# Substitutions in a minibinder against MftC

The target was the radical SAM core domain of the mycofactocin maturase MftC from Mycobacterium ulcerans.

Target sequence: LDAPICLTWELTYACNLACVHCLSSSGKRDPGELSTRQCQDIIDELERMQVFYVNIGGGEPTVRPDFWELVDYATAHHVGVKFSTNGVRINPEVAARLAASDCVDVQISLDGATAEVNDAVRGAGSFAMAVRALENLAAAGFADAKISVVVTRHNVGQLDDFAALADRYGATLRITRLRPSGRGADVWEELHPTAAQQVALYDWLVAKGERVLTGDS

Starting binder: DLLRIRIGPVDDDGKPLAPLDPNAEEGVNPYQVTILVPLDASEAEIRRAIRKALKKTDWQHRILIVEDPVN

Predicted structure:
């Protein structure tokens, strides 16, 4: 059986945060964004292709007014949804809806294991917002939410703290390297780990084995 | 009566990133997911089971799916 598993779809550039290393340079809504109908047409094509999942990213997809309608449309058309979010819209009602589905997965983005470190990168209040989302998902019984961390020289010392957060909320920690695209390209030289920190990160990943997902091959 | 389904990502040339091991236990190989479904499961039921299993992965690659009855 030969089928694509996963396609990445940047649904909107609109976002409630202006992160230092945002891959899509998100902030303002693009006037040329696809309509709800056009998004549904894309989902119809993904169903026809028998794609198992679409990864939805961009700015903050949940601030798009029709996001949950599109998720429901995709799952009704046999296309699973994986999406990344800063957590802004993951209230208890949404968390319960997510937990009721076996084909929707959520990844909460963090760049620090403390408010001090995270908010310096993602903006004031961003750590509390992400943690509240994780709390709501755990309380709803959503299994195996992901915490996504882009490793920088500022957070590489917090890897054990990230793992503890994942354990606390029943989440899986996903580590990715800083990428020189979007806002990350603007600050690459300032944020990427030093050589010694990269060795320490590698040693830490080896020690954790398969309990931590990595975003790159 | 069960059907074993082994799933793994493939590279750009269509080769598995790791060989699919017919005897692998769940969680041993990060490049393989193994699920069991009823032998008489419909195609739709099989695809739903695969979607559920893939929820936990972060694979971005195409996949290879191998099905065989349980020995």
């Amino acid at each position: 059986l030969d089928a694509p598993i996963c396609l990445t779809w940047e649904l909107t550039y609109a976002c409630n945060l202006a992160c230092v290393h945002c891959l899509s340079s998100s902030g303002k809504r693009d006037p040329g964004e696809l309509s709800t109908r056009q998004c549904q047409d894309i989902i119809d094509e993904l169903e026809r292709m028998q794609v198992f999942y679409v990864n939805i990213g961009g700015g903050e997809p949940t601030v798009r007014p029709d996001f949950w309608e599109l998720v429901d449309y995709a799952t009704a058309h046999h296309v699973g949804v994986k999406f990344s979010t800063n957590g802004v819209r993951i209230n208890p009602e949404v968390a319960a809806r997510l937990a009721a589905s076996d084909c929707v997965d959520v990844q909460i983005s963090l760049d620090g294991a403390t408010a001090e470190v995270n908010d310096a990168v993602r903006g004031a209040g961003s750590f509390a917002m992400a943690v509240r989302a994780l709390e709501n998902l755990a309380a709803a019984g959503f299994a195996d939410a992901k915490i996504s961390v882009v490793v920088t020289r500022h957070n590489v010392g917090q890897l054990d703290d990230f793992a503890a957060l994942a354990d606390r909320y029943g989440a899986t920690l996903r580590i990715t390297r800083l990428r020189p695209s979007g806002r990350g390209a603007d600050v690459w030289e300032e944020l990427h780990p030093t050589a010694a920190q990269q060795v320490a990160l590698y040693d830490w990943l080896v020690a954790k084995g398969e309990r931590v997902l990595t975003g790159d091959s | 009566d069960l059907l074993r389904i082994r799933i793994g990502p493939v590279d750009d040339d269509g080769k598995p990133l790791a060989p699919l091991d017919p005897n692998a236990e769940e969680g041993v190989n990060p490049y393989q997911v193994t699920i069991l479904v009823p032998l008489d499961a419909s195609e739709a039921e099989i695809r739903r089971a695969i979607r559920k299993a893939l929820k936990k992965t972060d694979w971005q690659h195409r996949i290879l799916i191998v099905e065989d009855p349980v020995n």

All structures were predicted, and every effect reflects a computed interface score rather than a measurement.

## P to G at position 30, W to F at 59, Q to F at 60, R to Y at 62

The first mutant replaced binder P30, W59, Q60 and R62, which respectively grazed target E210, rested against I5, hydrogen-bonded to N55 and formed a salt bridge with D2. It ranked worse, so the starting binder remained the working design. No reliable pose emerged, and no single substitution could be blamed.

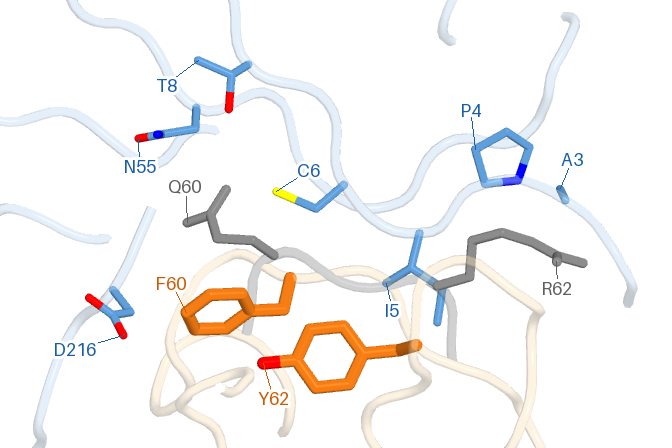
Q to F at 60 and R to Y at 62 near target I5 and N55, with old side chains gray, new ones orange and target residues blue. Only one of the repeated predictions is pictured each time, with dashes for its possible hydrogen bonds; only those that persist from model to model count as bonds in the text.

## R to E at position 51

Binder R51, on the helix, lay against target F52, Y53 and H78 and hydrogen-bonded to the H78 backbone. Glutamate was predicted to diminish binding greatly and was not kept. The complex became uncertain, plausibly because a shorter, acidic side chain could neither span that aromatic patch nor donate the bond.

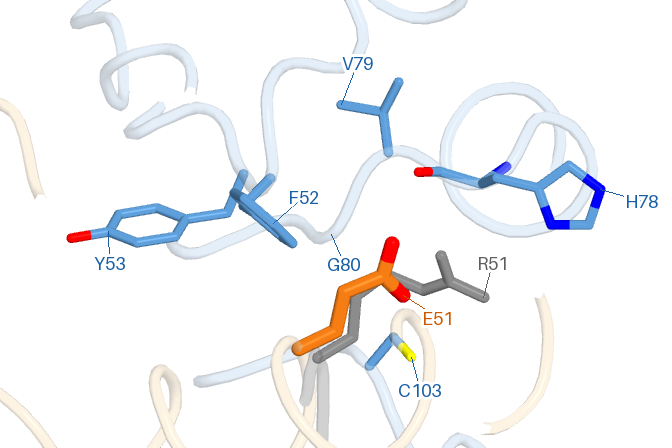
R to E at position 51, beside target F52, Y53 and H78.

## G to A at position 8

Binder G8, in the first strand, had no steady target contact. Alanine ranked better and entered the working design. It made no steady contact either, but binder H61 gained a backbone-to-backbone hydrogen bond with target I5. Being less flexible than glycine, alanine may have steadied the fold.

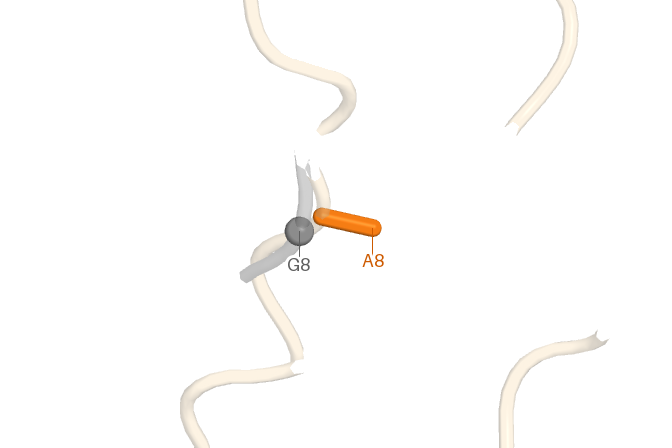
G to A at position 8, with no target residue close enough to draw.

## R to L at position 47

Binder R47, on the helix, touched target Q50 and F52 and hydrogen-bonded to the Q50 backbone. Leucine was far inferior by the score and was dropped. The binder could not be placed confidently, suggesting that a hydrophobic side chain could not replace arginine's reach and hydrogen bond.

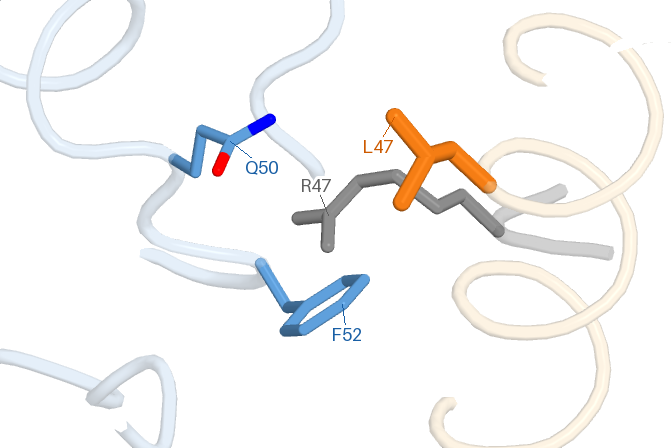
R to L at position 47, beside target Q50 and F52.

## T to S at position 57, Q to F at 60, R to Q at 62, I to Y at 63

Binder T57 bonded through its backbone to target K82, while Q60 grazed target I5, C6 and N55. Binder R62 paired with target D2, and I63 touched target I5 and F52 and shared a backbone bond with A3. Replacing all four was predicted to be tolerated, without a gain, so the working design stayed.

Serine kept the K82 bond, as suited a backbone interaction, while F60 and Q62 only brushed the target and Y63 retained just I5. Gains elsewhere, including a bond from binder D58 to the target T214 backbone, may have offset the losses.

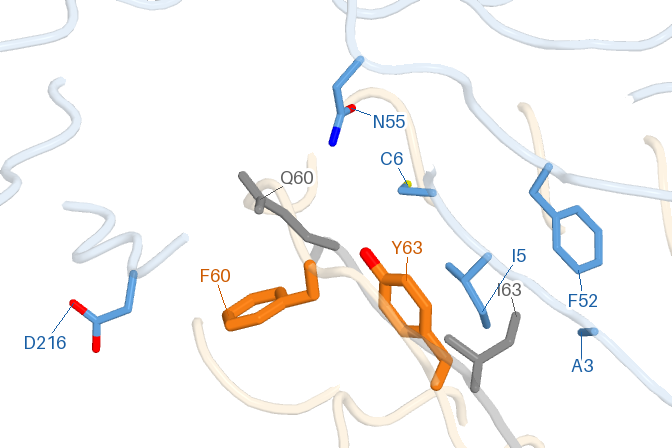
I to Y at 63 and Q to F at 60, near target I5, F52 and N55.

## P to A at position 30, I to L at 50, D to T at 58, R to K at 62

Binder P30 grazed target E210, I50 leaned on target F52, and D58 and R62 formed salt bridges with target R174 and D2, respectively. This mutant ranked far worse and was discarded. It had no dependable pose; losing the charge opposite R174 was one possible cause, though it was not tested alone.

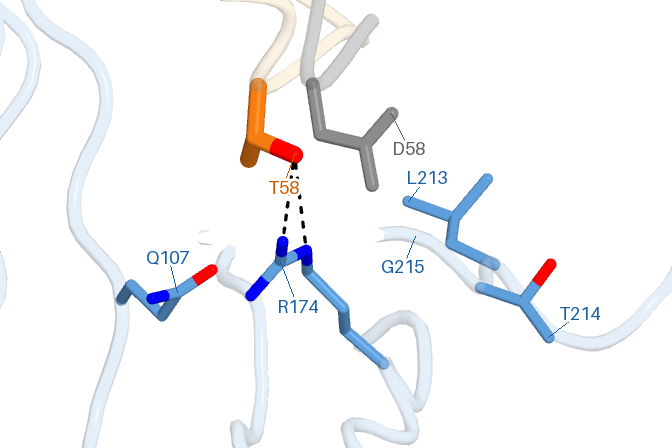
D to T at position 58, near target R174 and L213.

## R to F at position 48

Binder R48, on the helix, formed a salt bridge with target D102. Phenylalanine was predicted to boost binding and was carried forward. Its ring settled against target D102 and C103, while binder H61 exchanged its bond with target I5 for a contact with S217. Exposed salt bridges compete with water, so covering this surface may have been worth more than pairing charges.

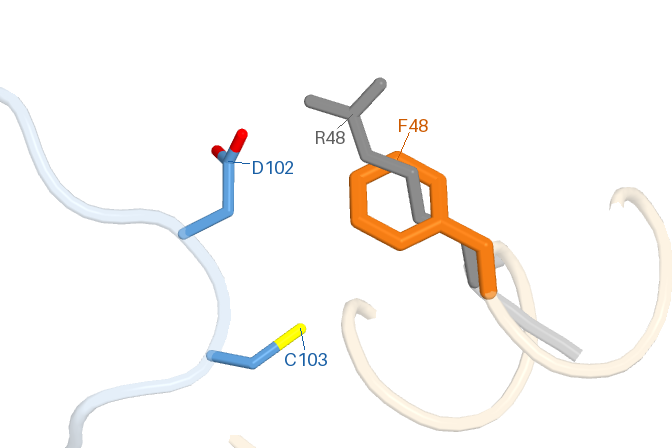
R to F at position 48, beside target D102 and C103.

## R to M at position 62

In the working design, binder R62 on the fourth strand now rested against target A3. Methionine ranked worse and was not retained. It shared a backbone bond with A3 and touched target I5 and F52, but binder I63 and I65 both lost F52. The new contacts apparently came at the expense of more useful packing.

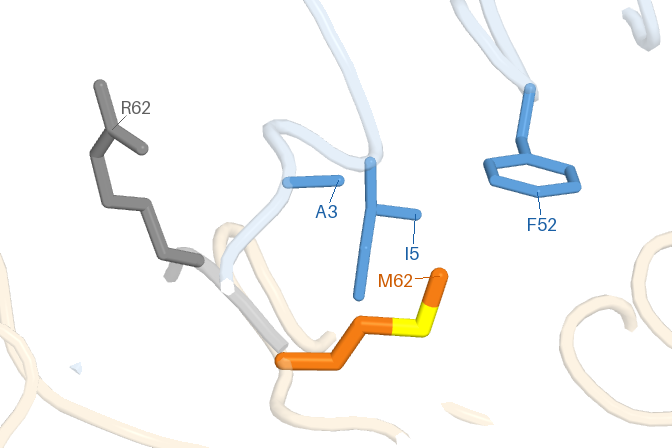
R to M at position 62 near target A3, I5 and F52, with the old binder laid onto the new pose.

## R to M at position 47, T to V at 57, D to Q at 58, I to L at 63

Binder R47 bonded to the target Q50 backbone, the T57 backbone bonded to target K82, D58 paired with target R174, and I63 touched target F52. The combination was predicted to be severely damaging and was set aside. No trustworthy pose remained. Removing the polar interactions of R47 and D58 was a plausible cause, consistent with earlier mutants, but individual effects could not be separated.

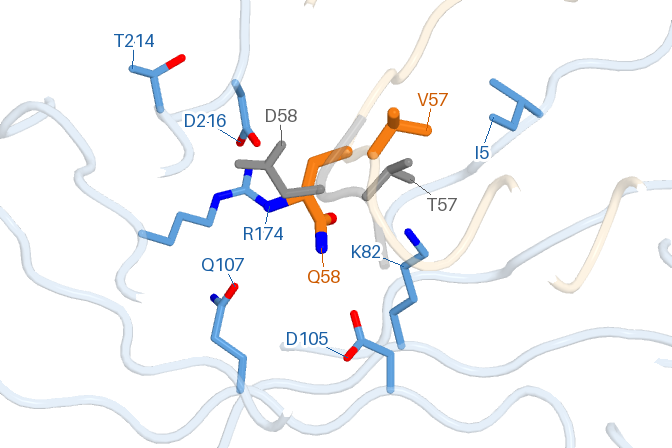
D to Q at 58 and T to V at 57, near target K82 and R174.

## Y to N at position 31

Binder Y31 sat in a loop without persistent target contact. Asparagine ranked about the same and was not adopted here. It also stayed free of the target, suggesting that the ring contributed little.

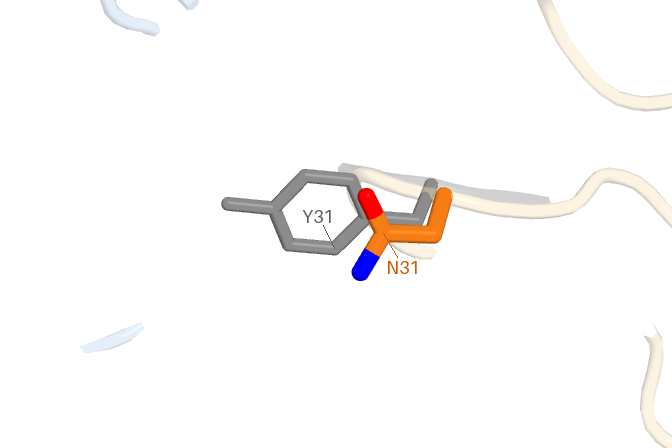
Y to N at position 31, with no target residue within drawing range.

## K to D at position 55

Binder K55, late in the helix, hydrogen-bonded to the backbones of target V104 and A143 and touched V104, D105 and F142. Its own backbone bonded to target K82 and K146. Aspartate ranked far worse and was rejected. Its placement was unreliable, probably because a short acid could not donate lysine's bonds and would repel D105.

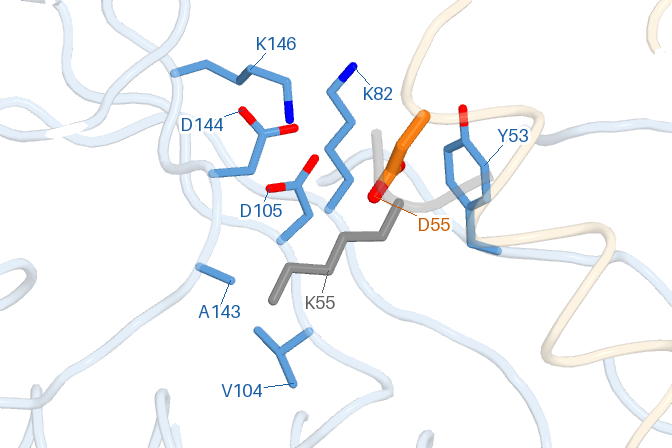
K to D at position 55, near target V104, D105 and A143.

## D to E at position 68

Binder D68, in the fourth strand, had no lasting target contact. Glutamate was predicted to be tolerated but offered no advantage, leaving the working design unchanged. It preserved the charge and likewise found no partner, which probably explained the neutral result.

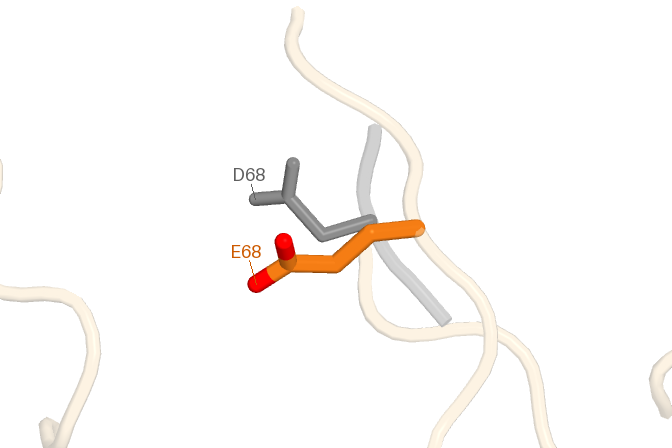
D to E at position 68, with no target residue near enough to show.

## R to A at position 62

This substitution trimmed binder R62, which touched target A3, to alanine. The mutant was far inferior by the score and was abandoned. It yielded no convincing pose. The modest A3 contact did not explain so large a drop, especially as glutamine had been tolerated here alongside other substitutions.

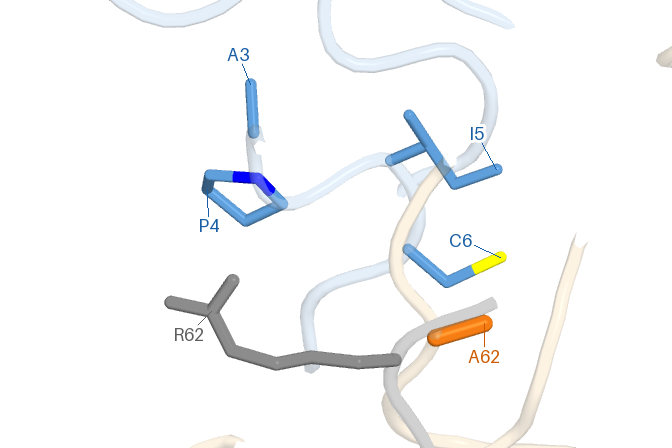
R to A at position 62, near target A3, P4 and I5.

## P to E at position 22, Y to N at 31, V to A at 33, H to G at 61

Binder P22, Y31 and V33 had no steady target contacts, whereas loop residue H61 touched and hydrogen-bonded to target S217. Together the substitutions were predicted to be advantageous, and all joined the working design.

G61 only skimmed target P4, I5 and C6, the other three still made no steady contact, and binder R51 regained packing against target Y53. Glycine may have relaxed the loop, but no substitution could be credited individually.

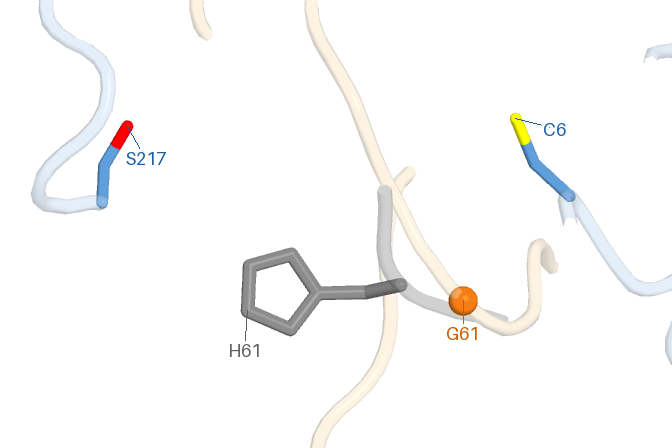
H to G at position 61, near target C6 and S217.

## L to V at position 54

Binder L54, on the helix, nestled against target F52 and Y53, its backbone bonded to K82. Predicted binding diminished sharply with valine, so leucine stayed. Valine kept Y53 and K82 but touched target I5 instead of F52, and binder K55 lost its bond to target A143 and its packing against V104. Shorter and less suited to helices, valine probably disturbed how this segment sat.

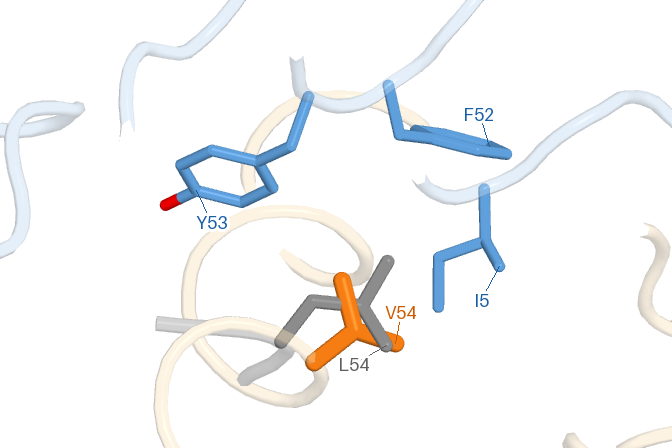
L to V at position 54, beside target I5, F52 and Y53.

## K to R at position 55

Binder K55 bonded to the target V104 and A143 backbones and lay against V104 and D105. Arginine ranked worse and was not kept. It preserved those interactions and added target F142, so the contacts did not explain the loss. Positive charge may have made it milder than aspartate, with its bulkier tip still fitting less well than lysine's.

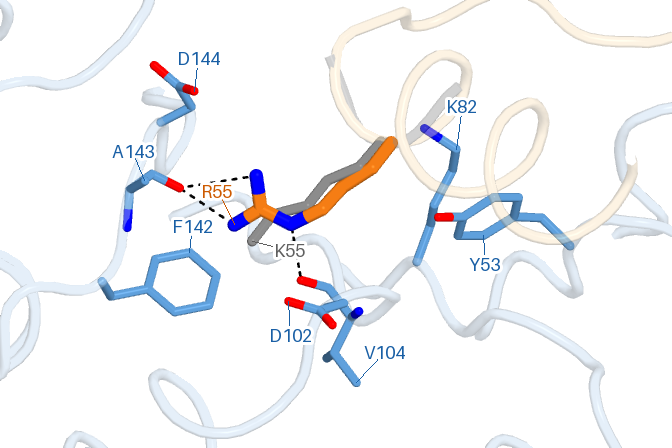
K to R at position 55, near target V104, F142 and A143.

## The final design and what the target wants

The best design ranked far better than the start and had a confidently predicted interface. It carried G to A at position 8, P to E at 22, Y to N at 31, V to A at 33, R to F at 48 and H to G at 61.

Final binder: DLLRIRIAPVDDDGKPLAPLDENAEEGVNPNQATILVPLDASEAEIRFAIRKALKKTDWQGRILIVEDPVN

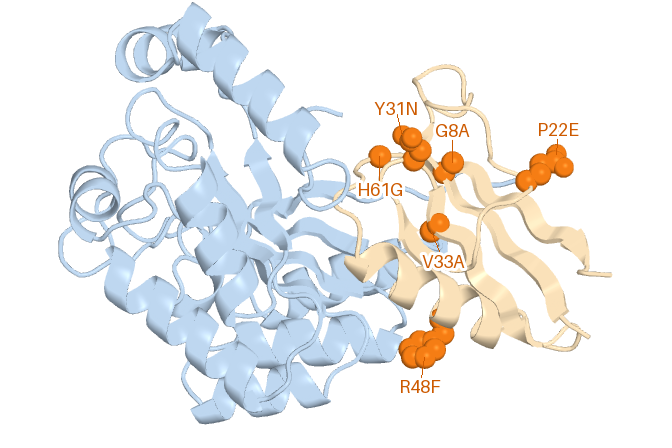
The final complex, with the target pale blue, the binder pale orange and side chains that differ from the start as orange spheres.

The predictions favored an interface carried by the binder's helix: arginines at 47 and 51 to reach the target Q50 and H78 backbones, phenylalanine at 48 against target D102 and C103, leucine at 54 against target F52 and Y53, and lysine at 55 for the target V104 and A143 backbones. Binder I50, I63 and I65 completed the hydrophobic cover of target F52. An acid at binder position 58, facing target R174, also seemed worth keeping, although it was only replaced in combinations.

The predictions disfavored acids at binder positions 51 and 55, leucine at 47, and methionine or alanine in place of R62. Even conservative substitutions at 54 and 55 were costly, and additional contacts alone did not ensure a better rank.